# Side-chain substitutions in a minibinder against a Bacillales DUF2513 protein

A cysteine on a β-strand marked the centre of the modelled site, offering a binder both a backbone to pair with and a nonpolar side chain to cover. It belonged to the target, a DUF2513 domain-containing protein from Bacillales, possibly represented here by a single domain.

Target sequence: MIDVNAMKERKKIRLEILEQLYNLHFVAPTQNNCLISKINELYGERNSEKHLAYHYLVTSGYINIDNMDDSVAVSITATGIDYVESYYEKKKDLKAQVLKMNCTPSSRQWK

Starting minibinder, 93 residues: SELEAELERAEAELDAIMDRADEYLLQQGFFPNIDLDGTTDGFADNIDMAVKYSRRQARRRGAPQPDPELEELRRIFRRRYRRVKRLRRELAQ

Predicted starting complex, target first:
Amino acid sequence: MIDVNAMKERKKIRLEILEQLYNLHFVAPTQNNCLISKINELYGERNSEKHLAYHYLVTSGYINIDNMDDSVAVSITATGIDYVESYYEKKKDLKAQVLKMNCTPSSRQWK
Amino acid sequence: SELEAELERAEAELDAIMDRADEYLLQQGFFPNIDLDGTTDGFADNIDMAVKYSRRQARRRGAPQPDPELEELRRIFRRRYRRVKRLRRELAQ
């Protein structure tokens, strides 16, 4: 029997990852928009729900992951973009959910 | 003291190159996963990751030159950070 609560949580995690990468894709006027991270900071523990979600998204063709030793660059694909946009078109309240974005501000105080 | 004044200038120059490079990274679409609260080592990790990615993409395209502005920003950053670390060690003695 499928655990419906676990299923909903897994779908939520995948969608959150796609939404983040979707928003990043359109921030800068470039085709390079990607999330750059150390592997342990991106996935957390091996075989965690988040790690499994990234694996699912890569396998499905929704995201690309480029491996660089102990770090990765992650970006959304055109298929992933289409999925996110289709999802929100069905919800009929696109403006409330699409434009939330967090970028690192350039005016930090460094330590 | 003169050493303290030199360190203050060196730290200001380091801050300036980190601001310049961070702005460049954002303009080029390199978004770090972690929220950097201004640690210099965290910034060093981010620019190193960006340079690695830039070089990888250049090799994939067969391009003869990776991003020369990013390479220069990293070079300047590393030089200024080494200077600050040296001055901090001298003041600690």
């Amino acid at each position: 029997m499928i655990d419906v609560n676990a299923m909903k949580e897994r779908k939520k995690i995948r969608l959150e990852i796609l939404e983040q990468l979707y928003n990043l894709h359109f921030v800068a006027p470039t085709q390079n928009n990607c999330l750059i991270s150390k592997i342990n900071e991106l996935y957390g523990e091996r075989n965690s729900e988040k790690h499994l979600a990234y694996h699912y998204l890569v396998t499905s063709g929704y995201i690309n992951i480029d491996n660089m030793d102990d770090s990765v660059a992650v970006s959304i694909t055109a298929t992933g973009i289409d999925y996110v946009e289709s999802y929100y078109e069905k919800k009929k309240d696109l403006k409330a959910q699409v434009l939330k974005m967090n970028c690192t501000p350039s005016s930090r105080q460094w330590k | 003291s003169e050493l303290e004044a030199e360190l203050e200038r060196a730290e200001a120059e380091l801050d300036a190159i980190m601001d310049r490079a961070d702005e460049y990274l954002l303009q080029q679409g390199f978004f770090p996963n972690i929220d950097l609260d201004g640690t210099t080592d965290g910034f060093a990790d981010n620019i190193d990751m960006a340079v690695k990615y830039s070089r990888r993409q250049a090799r994939r395209r067969g391009a003869p030159q990776p991003d020369p502005e990013l390479e220069e920003l990293r070079r300047i950053f590393r030089r200024r950070y080494r200077r600050v670390k040296r001055l901090r060690r001298e003041l600690a003695q």

All structures and changes in binding were computational predictions, with nothing measured at the bench.

Initially, binder Gly29, Phe31 and Asn33 paired with the backbone of target Cys34 and Ile36, while the binder's second helix lay across neighbouring strands. Each round mutated the working design, the best binder so far, and was compared with it.

## Round 1: p.Met49Arg

The p.Met49Arg mutation gave a poorer predicted binder. In the second helix, methionine had rested against target Ile36, Ser37, Lys38 and Ser71, whereas the variant could not be placed reliably. Arginine probably brought an unwelcome positive charge close to that lysine.

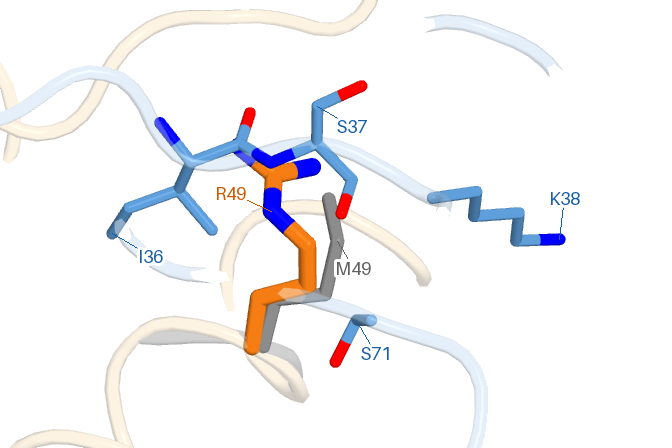
The p.Met49Arg variant laid onto the earlier pose, with the old side chain gray, the new one orange, and target Ile36, Ser37, Lys38 and Ser71 blue. Each close-up shows one of several predicted models, with close polar atoms joined by dashes; a bond that most other predictions lack is treated as absent in the text.

## Round 2: p.Phe31Ile

Predicted affinity fell with p.Phe31Ile. From the binder's strand, phenylalanine had nestled among target Leu24, Val27, Asn33 and Cys34. The variant's position was uncertain, but branched isoleucine may have fitted poorly where a flat ring had lain.

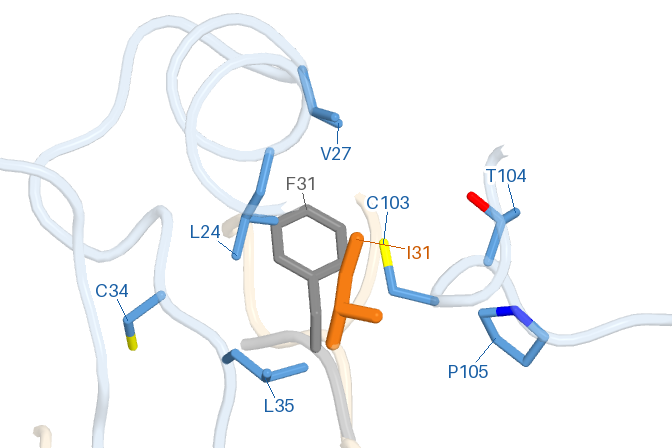
Close-up of p.Phe31Ile with target Leu24, Val27 and Cys34.

## Round 3: p.Phe31Tyr/p.Leu36Gly

The pair p.Phe31Tyr/p.Leu36Gly was predicted to be deleterious, and no dependable complex emerged. Binder Leu36, in a loop, had lacked persistent target contacts. Tyrosine's hydroxyl may have crowded the ring's site, or glycine may have loosened the loop.

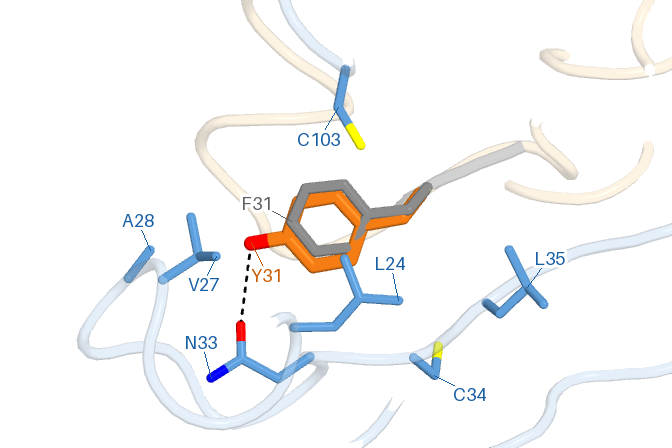
Close-up of p.Phe31Tyr with target Val27, Ala28 and Asn33.

## Round 4: p.Phe31Leu/p.Arg60Lys

Computed binding went down with p.Phe31Leu/p.Arg60Lys. The mutations removed the strand's ring and shortened a second-helix residue that had formed a salt bridge with target Asp66. Docking was ambiguous, and their effects could not be separated.

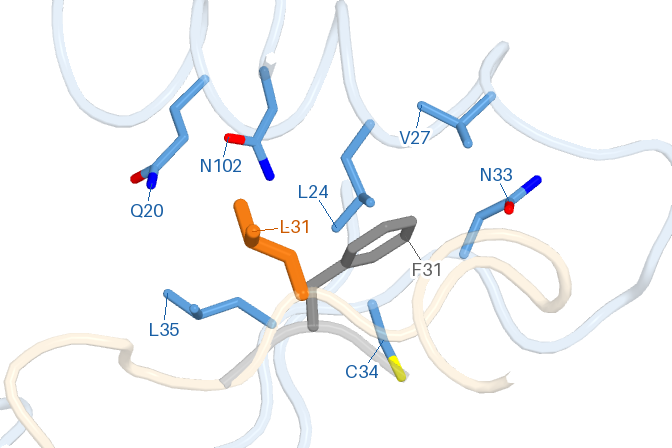
Close-up of p.Phe31Leu with target Leu24, Val27 and Asn33.

## Round 5: p.Phe31Ser/p.Leu36Glu

With p.Phe31Ser/p.Leu36Glu, predicted affinity fell, and the binding mode was unresolved. Serine was plausibly too small to reach target Leu24 and Val27 as phenylalanine had, although the loop's new charge could also have contributed.

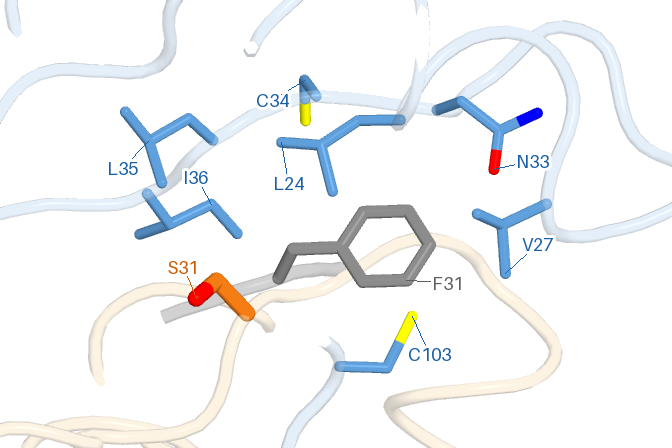
The p.Phe31Ser variant laid onto the earlier pose, with target Leu24, Val27 and Cys34.

## Round 6: p.Leu26Asn/p.Phe31Val

The p.Leu26Asn/p.Phe31Val variant was a far poorer predicted binder, without a credible placement. Binder Leu26, in the first helix, had only grazed target Ala28. Asparagine may have weakened that helix, while valine may have left the ring's site underfilled.

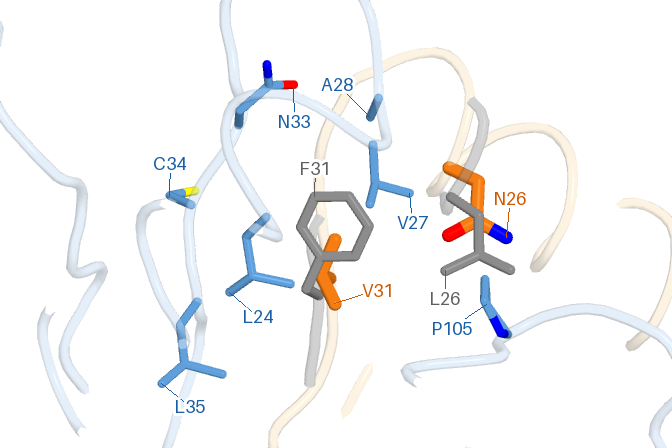
Close-up of p.Leu26Asn/p.Phe31Val with target Leu24, Val27 and Ala28.

## Round 7: p.Met18Asp

Computed binding dropped after p.Met18Asp. Contacts did not explain this, since the first-helix methionine had no consistent target partner and the variant's orientation was uncertain. Aspartate, a poor helix former, perhaps destabilized an already acidic stretch.

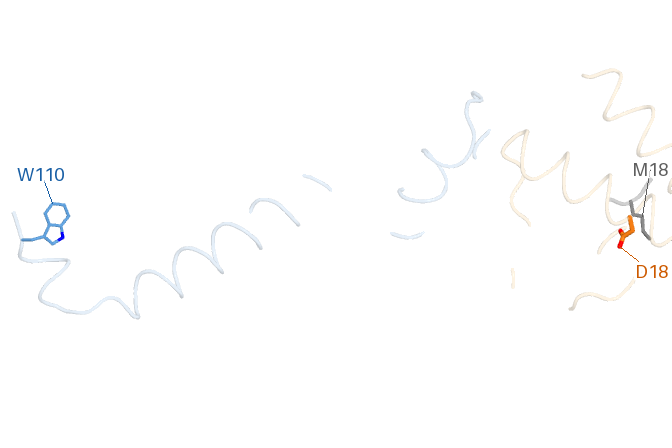
Close-up of p.Met18Asp with target Trp110.

## Round 8: p.Leu36Met

The p.Leu36Met mutation was predicted to be about neutral and was not kept. Neither hydrophobic side chain engaged the target steadily from this loop. Binder Lys52 gained packing against target Met68, without evident benefit.

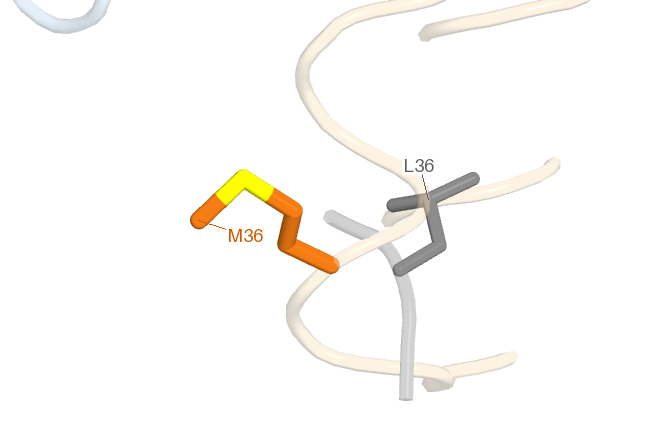
Close-up of p.Leu36Met, with the old binder laid onto the new pose.

## Round 9: p.Asp19Glu/p.Asp45Pro

Predicted affinity fell sharply with p.Asp19Glu/p.Asp45Pro, so the starting sequence remained the working design. Binder Asp19, in the first helix, had no lasting target contact, but Asp45 had lain against target Lys38 and formed a salt bridge with it. No reliable complex was obtained. Proline removed that charge and probably distorted the second helix, though its effect was not isolated.

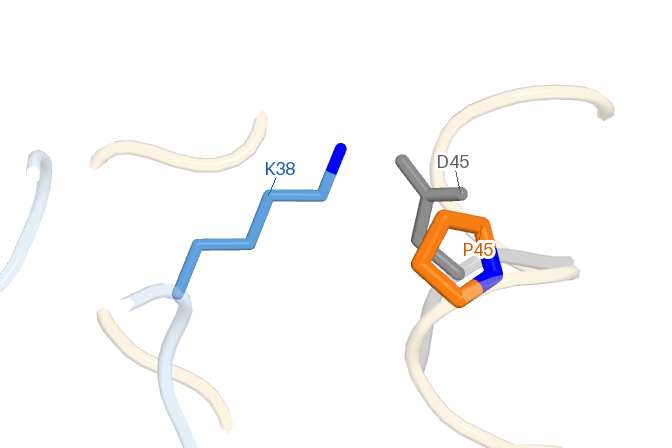
Close-up of p.Asp45Pro with target Lys38.

## Round 10: p.Phe31His

The p.Phe31His mutation gave a better predicted binder, which became the working design. Histidine preserved the backbone pairing and the packing against target Leu24, Val27, Asn33 and Cys34, and added a hydrogen bond to that asparagine. A flat ring with a polar edge apparently suited this partly polar site.

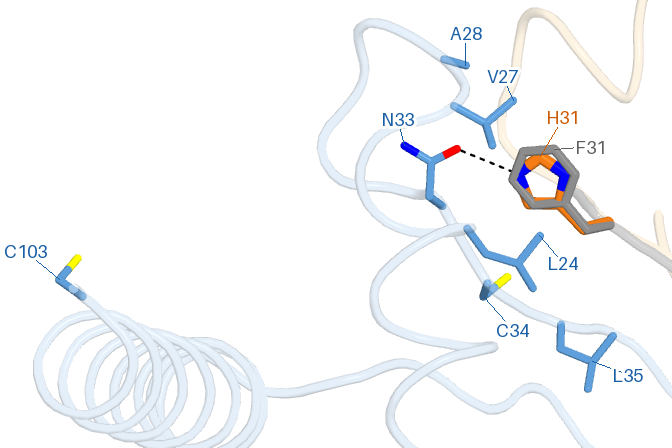
Close-up of p.Phe31His with target Leu24, Val27, Asn33 and Cys34.

## Round 11: p.Pro32Gln/p.Arg60Gln

Computed binding went down with p.Pro32Gln/p.Arg60Gln. In the binder's strand, proline had brushed target Ile36, and glutamine merely brushed target Leu35 as well. Uncharged Gln60 lost the salt bridge to target Asp66, and binder Tyr53 came away from target Cys34. Either the missing charge or the loss of proline's rigidity could have been responsible.

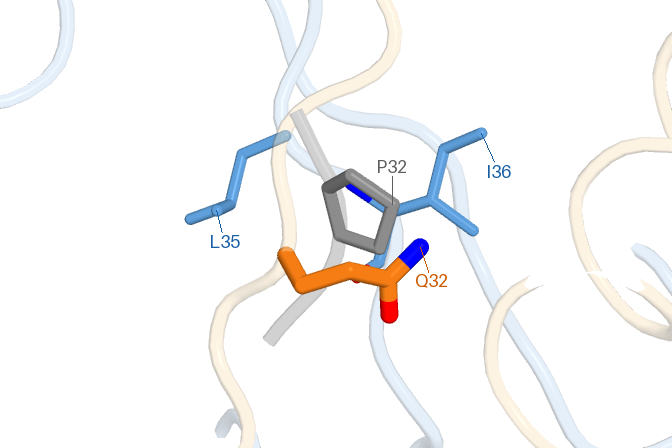
Close-up of p.Pro32Gln with target Leu35 and Ile36.

## Round 12: p.Ile34Pro/p.Arg60Lys

Predicted affinity rose with p.Ile34Pro/p.Arg60Lys, and both mutations were carried forward. Binder Ile34 had by then no stable contact, whereas proline lightly touched target Gln20, Leu35 and Arg108. Lysine kept the bridge to target Asp66. New hydrogen bonds joined binder Asp22 to target Trp110, and the backbones of binder Asn33 and Leu36 to target Arg108. Proline may have shaped its loop to receive the target's C-terminal tail, but it was never tested alone.

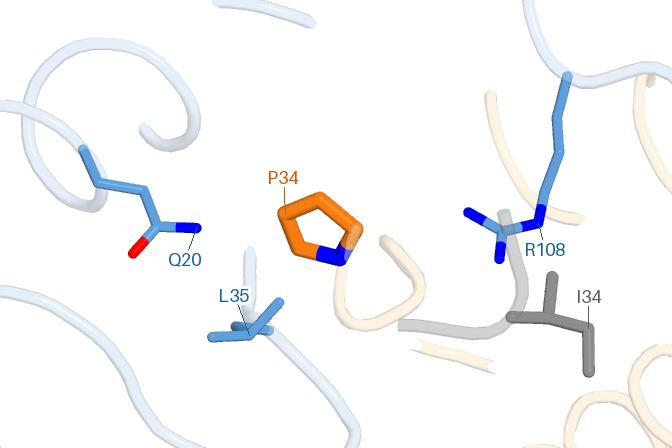
Close-up of p.Ile34Pro with target Gln20, Leu35 and Arg108, the old binder laid onto the new pose.

## Round 13: p.His31Phe

The reversion p.His31Phe was predicted to be strongly deleterious. Phenylalanine retained histidine's packing partners and backbone pairing but lost the hydrogen bond to target Asn33, which suggested that this bond underlay histidine's advantage.

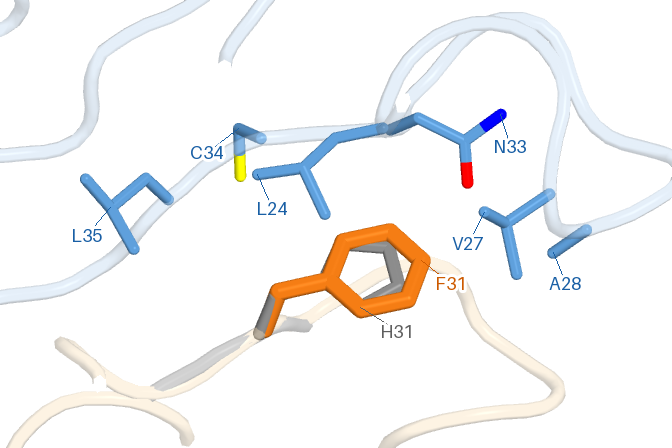
Close-up of p.His31Phe with target Leu24, Val27, Asn33 and Cys34.

## Round 14: p.Thr39Met

After p.Thr39Met, computed binding went down steeply. The loop threonine had skimmed target Trp110 and Lys111, while methionine found no regular partner. Binder Leu36 gained packing against target Glu41, but binder Met18 and Asp22 both lost hold of the tryptophan. The longer side chain probably disturbed the seating of the tail.

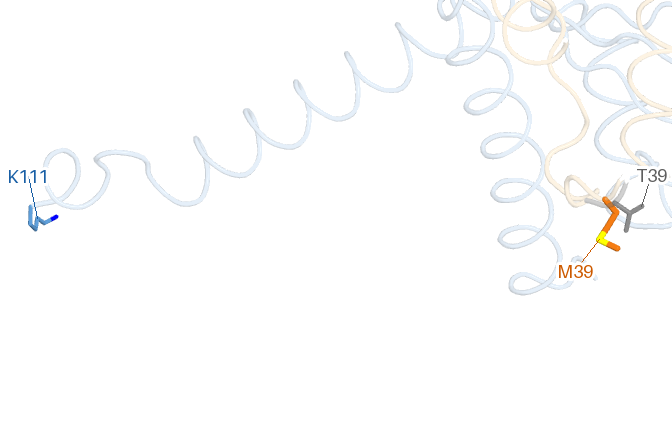
Close-up of p.Thr39Met with target Lys111.

## Round 15: p.Phe30Ile/p.Lys60Arg

The pair p.Phe30Ile/p.Lys60Arg was predicted to be beneficial and entered the working design. On the binder's strand, isoleucine met target Ile36 as phenylalanine had. Arginine maintained the bridge to target Asp66, although binder Tyr53 ceased packing against that aspartate. These contacts did not account for the gain or single out either mutation.

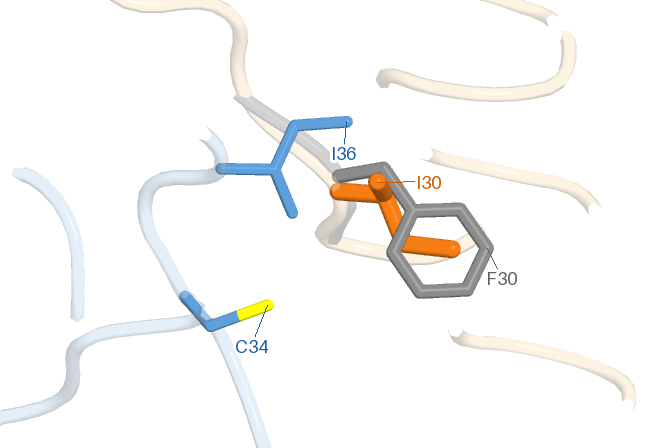
Close-up of p.Phe30Ile with target Cys34 and Ile36.

## Round 16: p.His31Leu

The p.His31Leu variant was a much poorer predicted binder. Leucine kept the backbone pairing but packed only against target Leu24 and lost the hydrogen bond to target Asn33. Binder Asp22 and Asn33 also released target Trp110 and Arg108, respectively. A new salt bridge from binder Asp35 to target Lys50 evidently did not compensate.

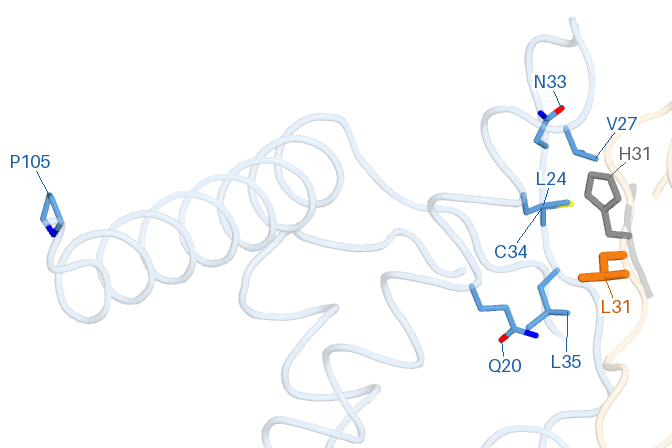
Close-up of p.His31Leu with target Leu24, Val27, Asn33 and Cys34.

## The design carrying p.Phe30Ile/p.Phe31His/p.Ile34Pro

The working design from round 15 ranked highest overall. It was a far better predicted binder than the start, with a confidently modelled interface.

Final sequence: SELEAELERAEAELDAIMDRADEYLLQQGIHPNPDLDGTTDGFADNIDMAVKYSRRQARRRGAPQPDPELEELRRIFRRRYRRVKRLRRELAQ

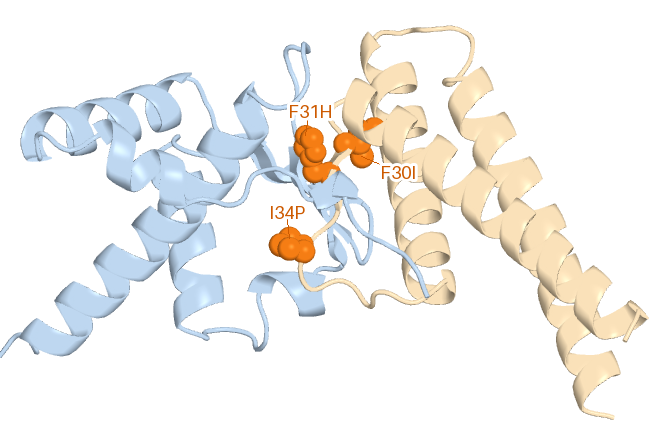
The whole final complex, with the target pale blue, the binder pale orange and side chains differing from the start as orange spheres.

The predictions favored a short binder strand paired with target Cys34 and Ile36, with histidine at position 31 to combine ring packing with a hydrogen bond to target Asn33. Isoleucine at 30 and proline at 34 were also favored, each only as part of a double mutation. In the second helix, the preferred arrangement set acidic Asp45 and nonpolar Met49 against target Lys38, aromatic Tyr53 against target Cys34 and Met68, and basic Arg56 and Arg60 against target Asp66. The model also held the target's tail, with binder Met18, Asp22, Leu36 and Phe43 around its Trp110, and the binder's backbone bonded to its Arg108 and Lys111.

The predictions argued against aliphatic residues or phenylalanine at binder position 31, arginine at 49, aspartate at 18 and methionine at 39. With less certainty, because the mutations came in pairs, they also disfavored tyrosine or serine at 31, proline at 45 and loss of the positive charge at 60.